# Reading a Target Surface: an Antibody Fv Against a Bartonella DUF4926 Protein

What does the binder see when it looks at this target? It sees a patch made mostly of strands, edged by loops and touched by two helices, where greasy side chains sit among acids. The target is a DUF4926 domain-containing protein from unclassified Bartonella, and the binder is an antibody Fv. Every structure and every binding outcome here is a computer prediction, not a measurement.

The target sequence: MKYKLFDIVVVLEDLETENLQKGERGTIIEIFSNPCIAYEVEFIDDRGVTFKQIPLLPTQISPWSSD

The starting binder, heavy chain then light chain: VH: QVQLVQSGAEVKKPGESVKVSCKASGYTFSNNAMHWVRQAPGQGLEWMGWILPKFDMNQYNEKFKGRVTITADKSTSTAYMELSSLRSEDTAVYYCARNYLGRAYWGQGTTVTVSS VL: DIQMTQSPSSLSASVGDRVTITCKASQNIDDYLAWYQQKPGKAPKLLISSASNLQSGVPSRFSGSGSGTDFTLTISSLQPEDFATYFCQQNLTSAKTFGQGTKVEIK

In silico complex, binder last:
């Protein structure tokens, strides 16, 4: 699954060491593509305040749908 | 409070290697890419590569033909850039830099002089 | 692989002048462009991110515009502390590329 900058994604499983829960929504803000693909993802709370910025693998995220 | 502090100036001879350190504080070191950029006297900025410590990923500028090695020590929050087989054209100021929450942070620069 | 081309390479201007520097990308980078100021012996300082977002502490005489491939940095009324070299940088990819720089000198 390839994502683009500013795509909205959802965390697929709890990431305990990162204090990040399954179902959290984030925004892709950087793409790393050598040798593998990884994404820098920004997470905001319900008030719009950024609380985490962390690199994630494609297998750790899925597309978010407002529908 | 993000700070990037680099090691001191170095004088080297052609054929030697140099290893520059960049100690980070004020954020979780492994969760962000660290870039290395150099600037020869009177010249522009030249990107050398990046490291993403969390996944042991990196990418290098092909110009350096395998002469550059970028590493990280997560326990000390320190990134390293080693440039081997030095030439006089490698005389430059070497910077570490990173983006965090939409802002750019740069180390103070490390002058490397390569002279016979 | 994204090439950034600045113009002019240098310019001479007087205090109070309006200065315009352009930067062209070899492909569409949307608004993922930063402008840096650099003074001799110092690390580059970020002035503008995302083509037009002025950084905190940067005087309002600095502004950026453009999207896609054509970008402009404008200094509306040049001040003595603005004599420096200015660089654009694309932020679309993690393999960063910089413009060659524009040196702004006092006339």
């Amino acid at each position: 699954m390839k994502y683009k900058l500013f795509d909205i994604v959802v965390v697929l499983e709890d990431l305990e060491t990162e204090n990040l829960q399954k179902g959290e929504r984030g925004t892709i803000i950087e793409i790393f593509s050598n040798p593998c693909i990884a994404y820098e993802v920004e997470f905001i709370d319900d008030r719009g305040v950024t609380f985490k910025q962390i690199p994630l693998l494609p297998t750790q995220i899925s597309p978010w749908s407002s529908d | 409070q993000v700070q990037l502090v680099q090691s001191g100036a170095e004088v080297k001879k052609p054929g030697e290697s140099v290893k520059v350190s960049c100690k980070a504080s004020g954020y979780t070191f492994s969760n962000n890419a660290m870039h290395w950029v150099r600037q020869a006297p009177g010249q522009g900025l030249e990107w050398m590569g990046w490291i993403l410590p969390k996944f042991d990923m990196n990418q290098y500028n092909e110009k350096f033909k395998g002469r550059v090695t970028i590493t990280a020590d997560k326990s000390t929050s320190t990134a390293y850039m080693e440039l081997s087989s030095l030439r006089s054209e490698d005389t430059a100021v070497y910077y570490c830099a990173r983006n965090y929450l939409g802002r750019a942070y740069w180390g103070q620069g490390t002058t490397v002089t390569v002279s016979s | 692989d994204i090439q950034m081309t600045q113009s002019p390479s240098s310019l001479s201007a007087s205090v109070g002048d309006r200065v315009t520097i352009t930067c062209k990308a070899s492909q569409n980078i949307d608004d993922y462009l930063a402008w840096y100021q650099q003074k001799p012996g110092k690390a580059p300082k970020l002035l503008i991110s995302s083509a037009s977002n002025l950084q905190s502490g940067v005087p309002s005489r600095f502004s950026g515009s453009g999207s896609g491939t054509d970008f402009t940095l404008t200094i509306s009324s040049l001040q003595p502390e603005d004599f420096a070299t200015y660089f654009c940088q694309q932020n679309l990819t993690s393999a960063k590329t910089f413009g060659q720089g524009t040196k702004v000198e006092i006339k």

HC and LC mark the binder's chains, each numbered straight through from its first residue. Where does the starting design sit? HC A33, W50, L52 and M57 pack on the target's F32, while HC F55 covers the target's A38, P55, L56 and L57. Charge pairs flank this core: HC K54 with the target's E18, LC K96 with the target's E30. LC Y32 rests on the target's L5 and F6.

## HC S30->T + HC N58->T

True or false: the HC S30->T + N58->T variant is predicted to bind the target less tightly than the working design, which for now is the starting design. False; it is predicted to bind more tightly, and both mutations are carried forward. HC S30 has no lasting contact, and T30 only grazes the target's P55. HC N58 brushes the target's N34 and P35, whereas T58 makes an H-bond to N34 through its own backbone. That bond may help, although HC N31 gives up its packing on P55. The two mutations are not separated.

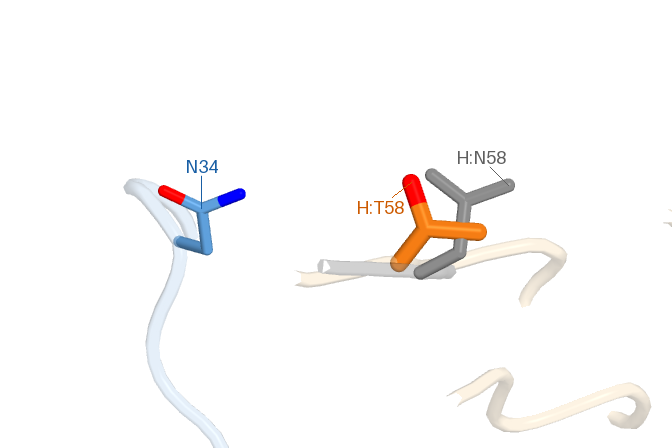
Close-up of HC N58->T beside the target's N34, with the old side chain gray, the new one orange and the target blue. Throughout, dashed lines are the polar contacts of just the one model drawn; the description keeps to bonds found in a majority of the models.

## HC K54->S + LC S94->V

Quick question: does HC K54->S + LC S94->V make the binder bind better? No, the prediction is far worse binding, and the working design stays put. HC K54 pairs with the target's E18 and packs on P55. LC S94 packs on the target's E30 and F32, and its side chain H-bonds to the backbone of I31. The variant has no reliable predicted pose, so its new contacts can't be read. A likely reason is lost polarity: serine has no charge to offer E18, and valine's side chain cannot H-bond.

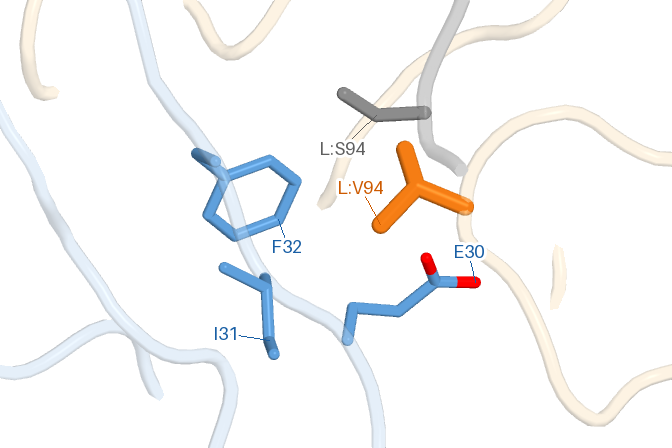
Close-up of LC S94->V with the target's E30, I31 and F32.

## HC N31->V + HC L52->V

Is HC N31->V + L52->V a gain-of-affinity change? No, it is predicted to reduce affinity greatly, and neither mutation is kept. HC N31 lies lightly against the target's E40, Q53, I54 and P55, while HC L52 packs on F32 and P55. Again the model gives no dependable pose for the variant. Valine is smaller than leucine, so V52 may fill less of the space beside F32 and P55, but the pair leaves the blame unassigned.

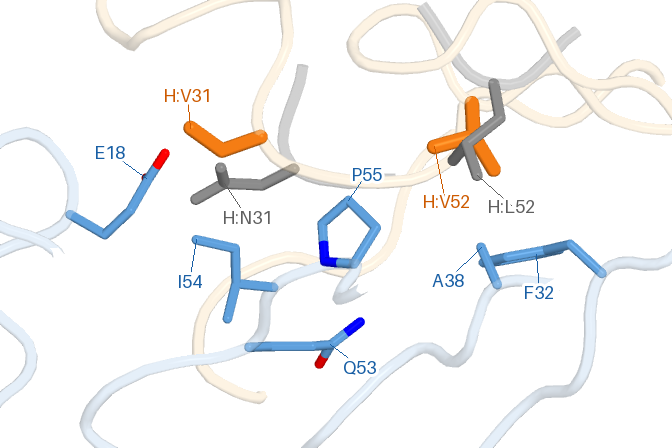
Close-up of HC N31->V and L52->V with the target's E18, F32, A38, Q53, I54 and P55.

## HC F55->W + HC N99->G

Who can say whether the HC F55->W + N99->G variant loses or gains affinity relative to the working design? It is predicted to lose affinity, so the working design is unchanged. W55 still packs on the target's A38, P55, L56 and L57, just as F55 does. HC N99 grazes the target's Q53, and G99 grazes E30 instead. The larger changes lie elsewhere. HC H35 gains an H-bond to E30, but LC K96 loses its salt bridge with that same acid, and HC L101 loses its backbone H-bond to Q53. The missing charge pair may account for part of the drop.

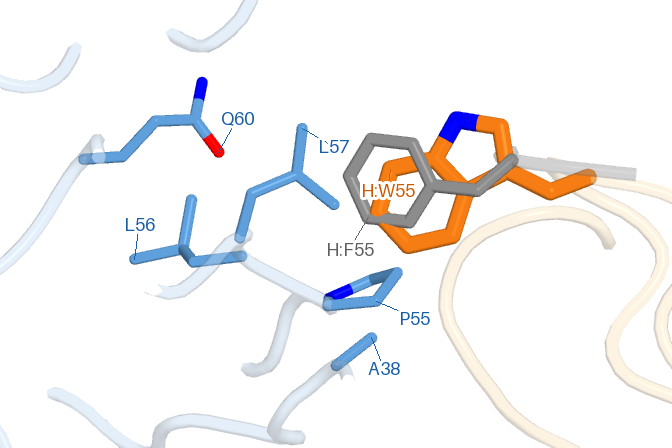
Close-up of HC F55->W with the target's A38, P55, L56, L57 and Q60.

## HC L52->I + HC K54->S

What binding outcome should we expect of HC L52->I + K54->S, relative to the working design? Severely impaired, according to the prediction, and both mutations are dropped. I52 packs on the target's F32 and P55, as L52 does. S54 only skims P55, and the salt bridge to E18 is gone. HC N31 picks up an H-bond to E18, yet HC M57 leaves F32 and HC T58 loses its backbone H-bond to N34. The lost positive charge is a plausible cause, though L52->I isn't cleared.

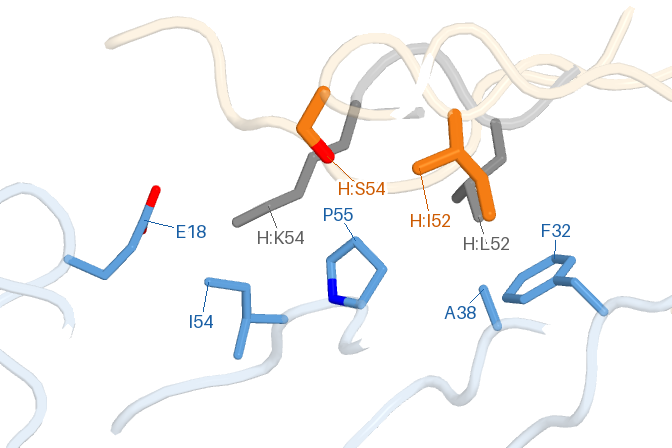
Close-up of HC L52->I and K54->S with the target's E18, F32, A38, I54 and P55.

## HC A33->P + HC L101->Y

Does HC A33->P + L101->Y render the binder less effective? Yes, far less effective by prediction, so the working design stands. P33 keeps A33's packing on the target's F32. Y101 has no stable contact, whereas L101 makes a backbone H-bond to the target's Q53. Tyrosine is bulkier than leucine and may not fit in the same place, but proline could share the fault.

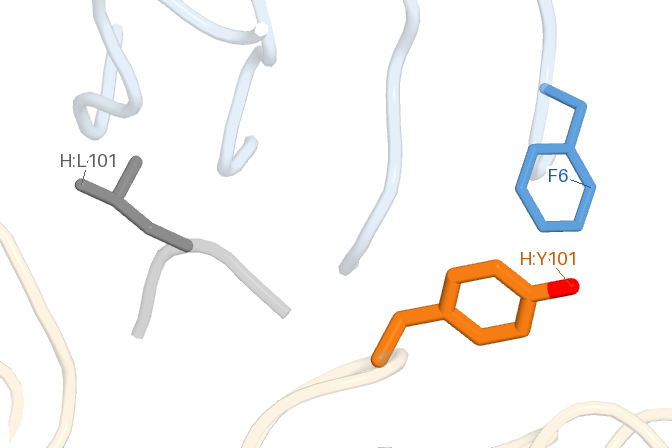
Close-up of HC L101->Y near the target's F6, with the old binder laid onto the new pose.

## HC N32->F + LC S94->H

True or false: the HC N32->F + LC S94->H variant is predicted to bind less tightly than the working design. True, it is predicted to bind less tightly, and it is set aside. HC N32 H-bonds to the target's E40; the phenylalanine that replaces it packs on Q53 instead. LC H94 gains an H-bond to E30 and still packs on E30 and the target's F32, but the bond to I31's backbone disappears. HC L101 also loses its backbone H-bond to Q53. One possible reason is that phenylalanine's side chain can't H-bond to E40.

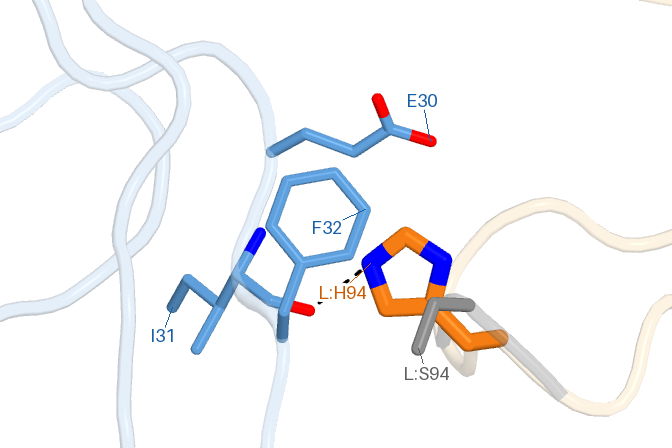
Close-up of LC S94->H with the target's E30, I31 and F32.

## HC N31->V + HC W50->Y

Does HC N31->V + W50->Y make the binder bind the target better? No, it is predicted to bind much worse, and the working design holds. V31 makes the same light contacts as N31, and Y50 still packs on the target's F32. HC M57 even adds packing on N34 and P35. The contacts don't explain so large a fall; tyrosine's smaller ring system may simply cover F32 less well than tryptophan's.

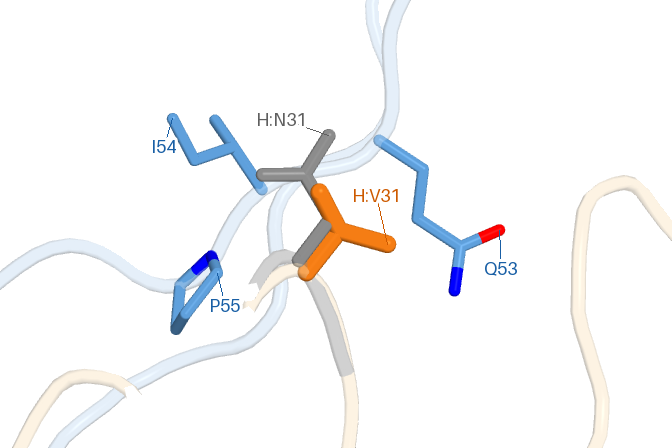
Close-up of HC N31->V with the target's Q53, I54 and P55.

## HC N31->V + HC A33->N

Would we call HC N31->V + A33->N a gain in affinity? No, affinity is predicted to fall sharply, and neither mutation is retained. V31 again touches what N31 touches. N33 stays packed on the target's F32 and adds an H-bond to E30, while HC K54 gains one to the backbone of P55. On paper that is a richer interface, so the contacts leave the result unexplained. Asparagine is larger and more polar than alanine, which may suit the space beside F32 poorly.

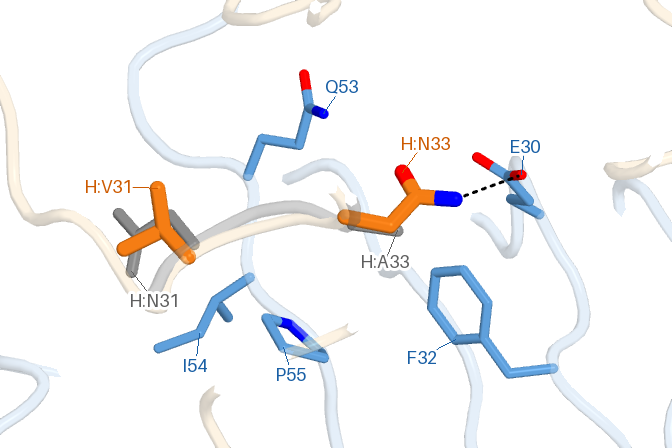
Close-up of HC N31->V and A33->N with the target's E30, F32, Q53, I54 and P55.

## HC W50->F + HC L52->V

Does the HC W50->F + L52->V variant lose or gain affinity? It loses a great deal, the prediction says, and the working design remains. W50 and L52 both pack on the target's F32, and L52 also reaches P55. No trustworthy pose emerges for the variant. Both replacements are smaller, so together they may leave F32 poorly covered.

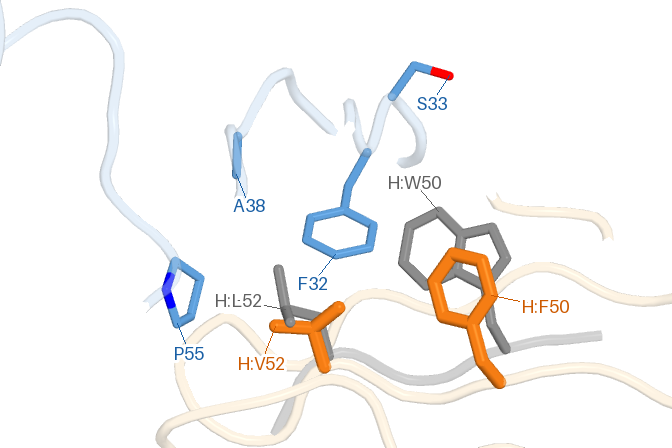
Close-up of HC L52->V and W50->F with the target's F32, S33, A38 and P55.

## HC L52->G + LC S94->G

What is the expected outcome of HC L52->G + LC S94->G? Strongly impaired binding, as predicted, and neither glycine is adopted. L52 supplies packing on the target's F32 and P55; LC S94 supplies packing on E30 and F32, plus the H-bond to I31's backbone. The variant's pose is too uncertain to interpret. Glycine has no side chain to do either job, which is a reasonable explanation, but the two losses can't be told apart.

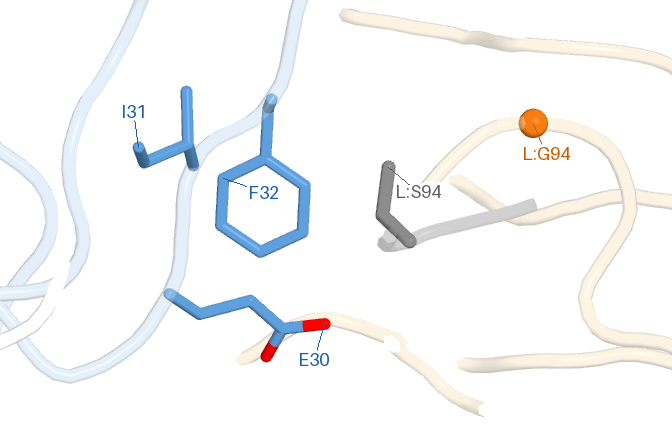
Close-up of LC S94->G with the target's E30, I31 and F32, the variant laid onto the earlier design's pose.

## LC D31->S + LC Y32->F

Does LC D31->S + Y32->F render the binder less effective? No, more effective by prediction, and both mutations join the working design. LC residue 31 has no lasting contact as either D or S. F32 of the LC packs on the target's L5 and F6, just as Y32 does, and HC L101 gains packing on T50. Losing tyrosine's polar hydroxyl may suit these greasy neighbors, though D31->S could contribute too.

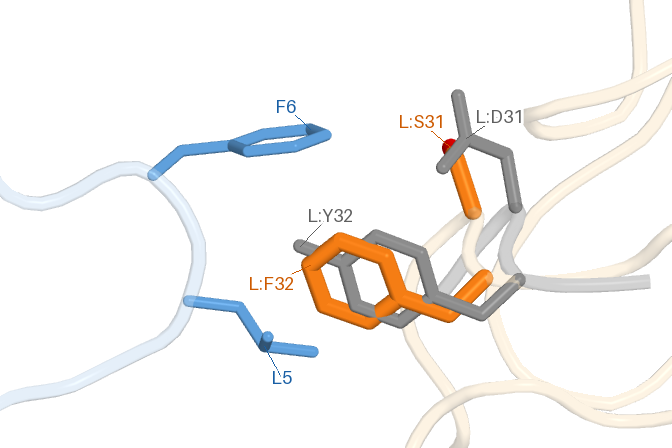
Close-up of LC Y32->F and D31->S with the target's L5 and F6.

## HC N31->Q + HC Q59->R

True or false: the HC N31->Q + Q59->R variant is predicted to bind less tightly than the working design. True, it is predicted to bind less tightly, and the working design doesn't change. Q31 repeats N31's light contacts, and R59 still packs on the target's N34. What goes missing is on the other chain: LC S94 loses its packing on E30 and its H-bond to I31's backbone. That loss may matter, but the contacts don't show how either mutation causes it.

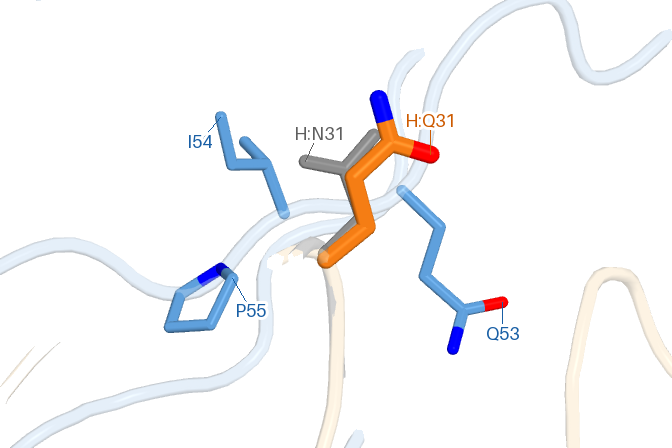
Close-up of HC N31->Q with the target's Q53, I54 and P55.

## HC G102->F + LC S94->R

Does HC G102->F + LC S94->R improve binding? No, it is predicted to bind far worse, and both mutations are rejected. HC G102 grazes the target's Q53, while LC S94 has its familiar contacts with E30, I31 and F32. The variant gives no firm pose to compare. Both new side chains are much larger than the old ones, so crowding is a fair suspicion.

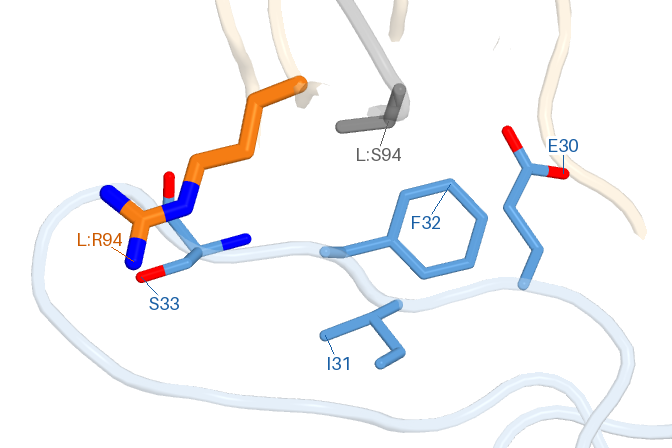
Close-up of LC S94->R with the target's E30, I31, F32 and S33, the variant laid onto the earlier design's pose.

## HC N32->K + HC F55->L

Is HC N32->K + F55->L an affinity-raising change? No, the prediction is a large loss of affinity, and the working design is kept. K32 packs on the target's Q53, where N32 only brushes E40, Q53 and P55. L55 holds on to P55 but loses A38, L56 and L57. HC N31 gains contacts with Q53 and P55, while the backbone H-bonds from HC T58 to N34 and from HC N99 to Q53 vanish. Leucine is smaller than phenylalanine and not aromatic, so it may cover this patch too thinly.

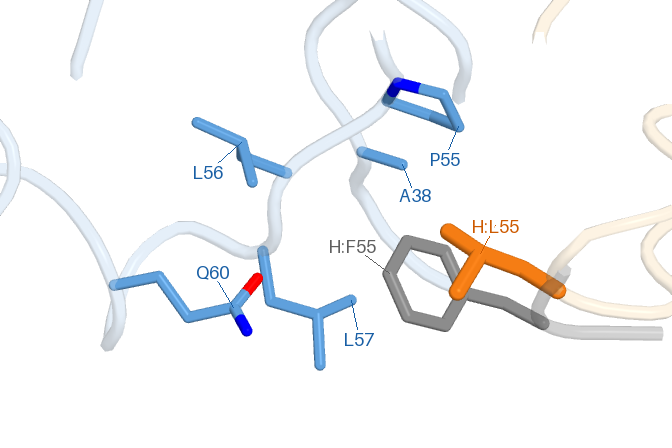
Close-up of HC F55->L with the target's A38, P55, L56, L57 and Q60.

## HC N31->I + LC N91->Q

Does the HC N31->I + LC N91->Q variant gain or lose affinity? It is predicted to gain affinity, and both mutations are carried forward. I31 packs on the target's P55, which N31 merely grazes. LC Q91 touches L5 as lightly as N91 does. HC N32 gains an H-bond to Q53's backbone, and HC H35 gains one to E30. A greasy side chain plausibly suits P55. Valine is greasy too, but it is smaller and was only ever tested beside other mutations at sensitive positions.

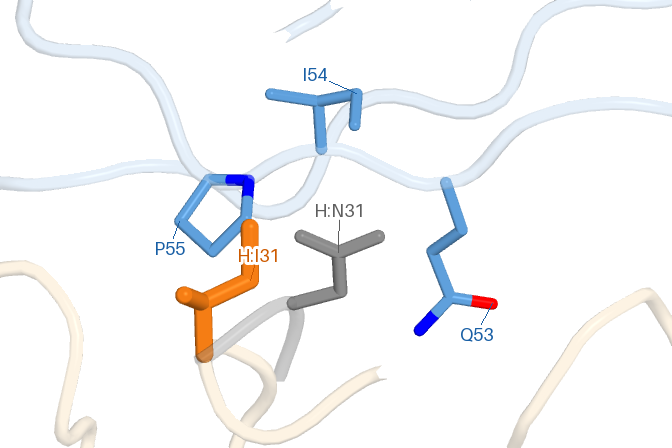
Close-up of HC N31->I with the target's Q53, I54 and P55.

## The final design

So where does the working design end up? It carries HC N31->I, S30->T and N58->T, with LC D31->S, Y32->F and N91->Q. It is the best design overall, predicted to bind far better than the start.

The final binder, heavy chain then light chain: VH: QVQLVQSGAEVKKPGESVKVSCKASGYTFTINAMHWVRQAPGQGLEWMGWILPKFDMTQYNEKFKGRVTITADKSTSTAYMELSSLRSEDTAVYYCARNYLGRAYWGQGTTVTVSS VL: DIQMTQSPSSLSASVGDRVTITCKASQNIDSFLAWYQQKPGKAPKLLISSASNLQSGVPSRFSGSGSGTDFTLTISSLQPEDFATYFCQQQLTSAKTFGQGTKVEIK

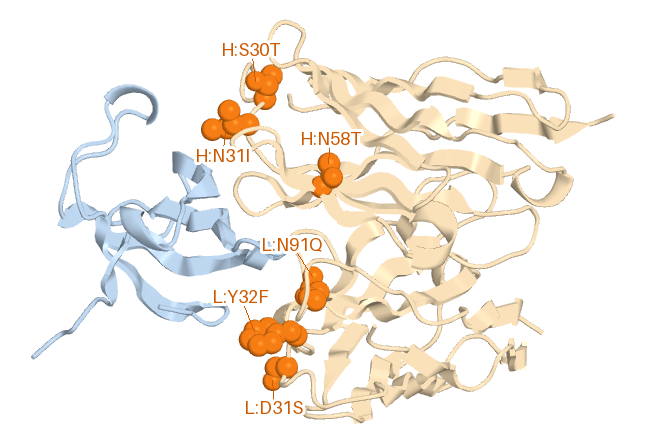
The whole final complex, target pale blue and binder pale orange, with the side chains that differ from the start as orange spheres.

## What this target wants from a binder

Which positions carry the interface? The predictions favor a greasy core on the target's F32 and P55: HC W50 and L52 kept as they are, with a small residue at HC 33. At HC 55 they favor phenylalanine, since the variants with tryptophan and leucine both lose. At HC 31, isoleucine appears in a winning pair, while valine and glutamine appear only in losing ones.

Around that core, the target's acids ask for partners. Keep a positive charge at HC 54 for E18 and at LC 96 for E30, and keep asparagine at HC 32, near E40 and Q53. LC 94 seems to want serine: valine, histidine, glycine and arginine all sit in losing variants. LC 32 favors an aromatic ring against L5 and F6, with phenylalanine in the better design.

What should be avoided? Shrinking the side chains over F32, removing the charge at HC 54, and placing bulk at HC 101 or 102. Nearly every lesson keeps a doubt, because the mutations always came in pairs and no partner was tested alone.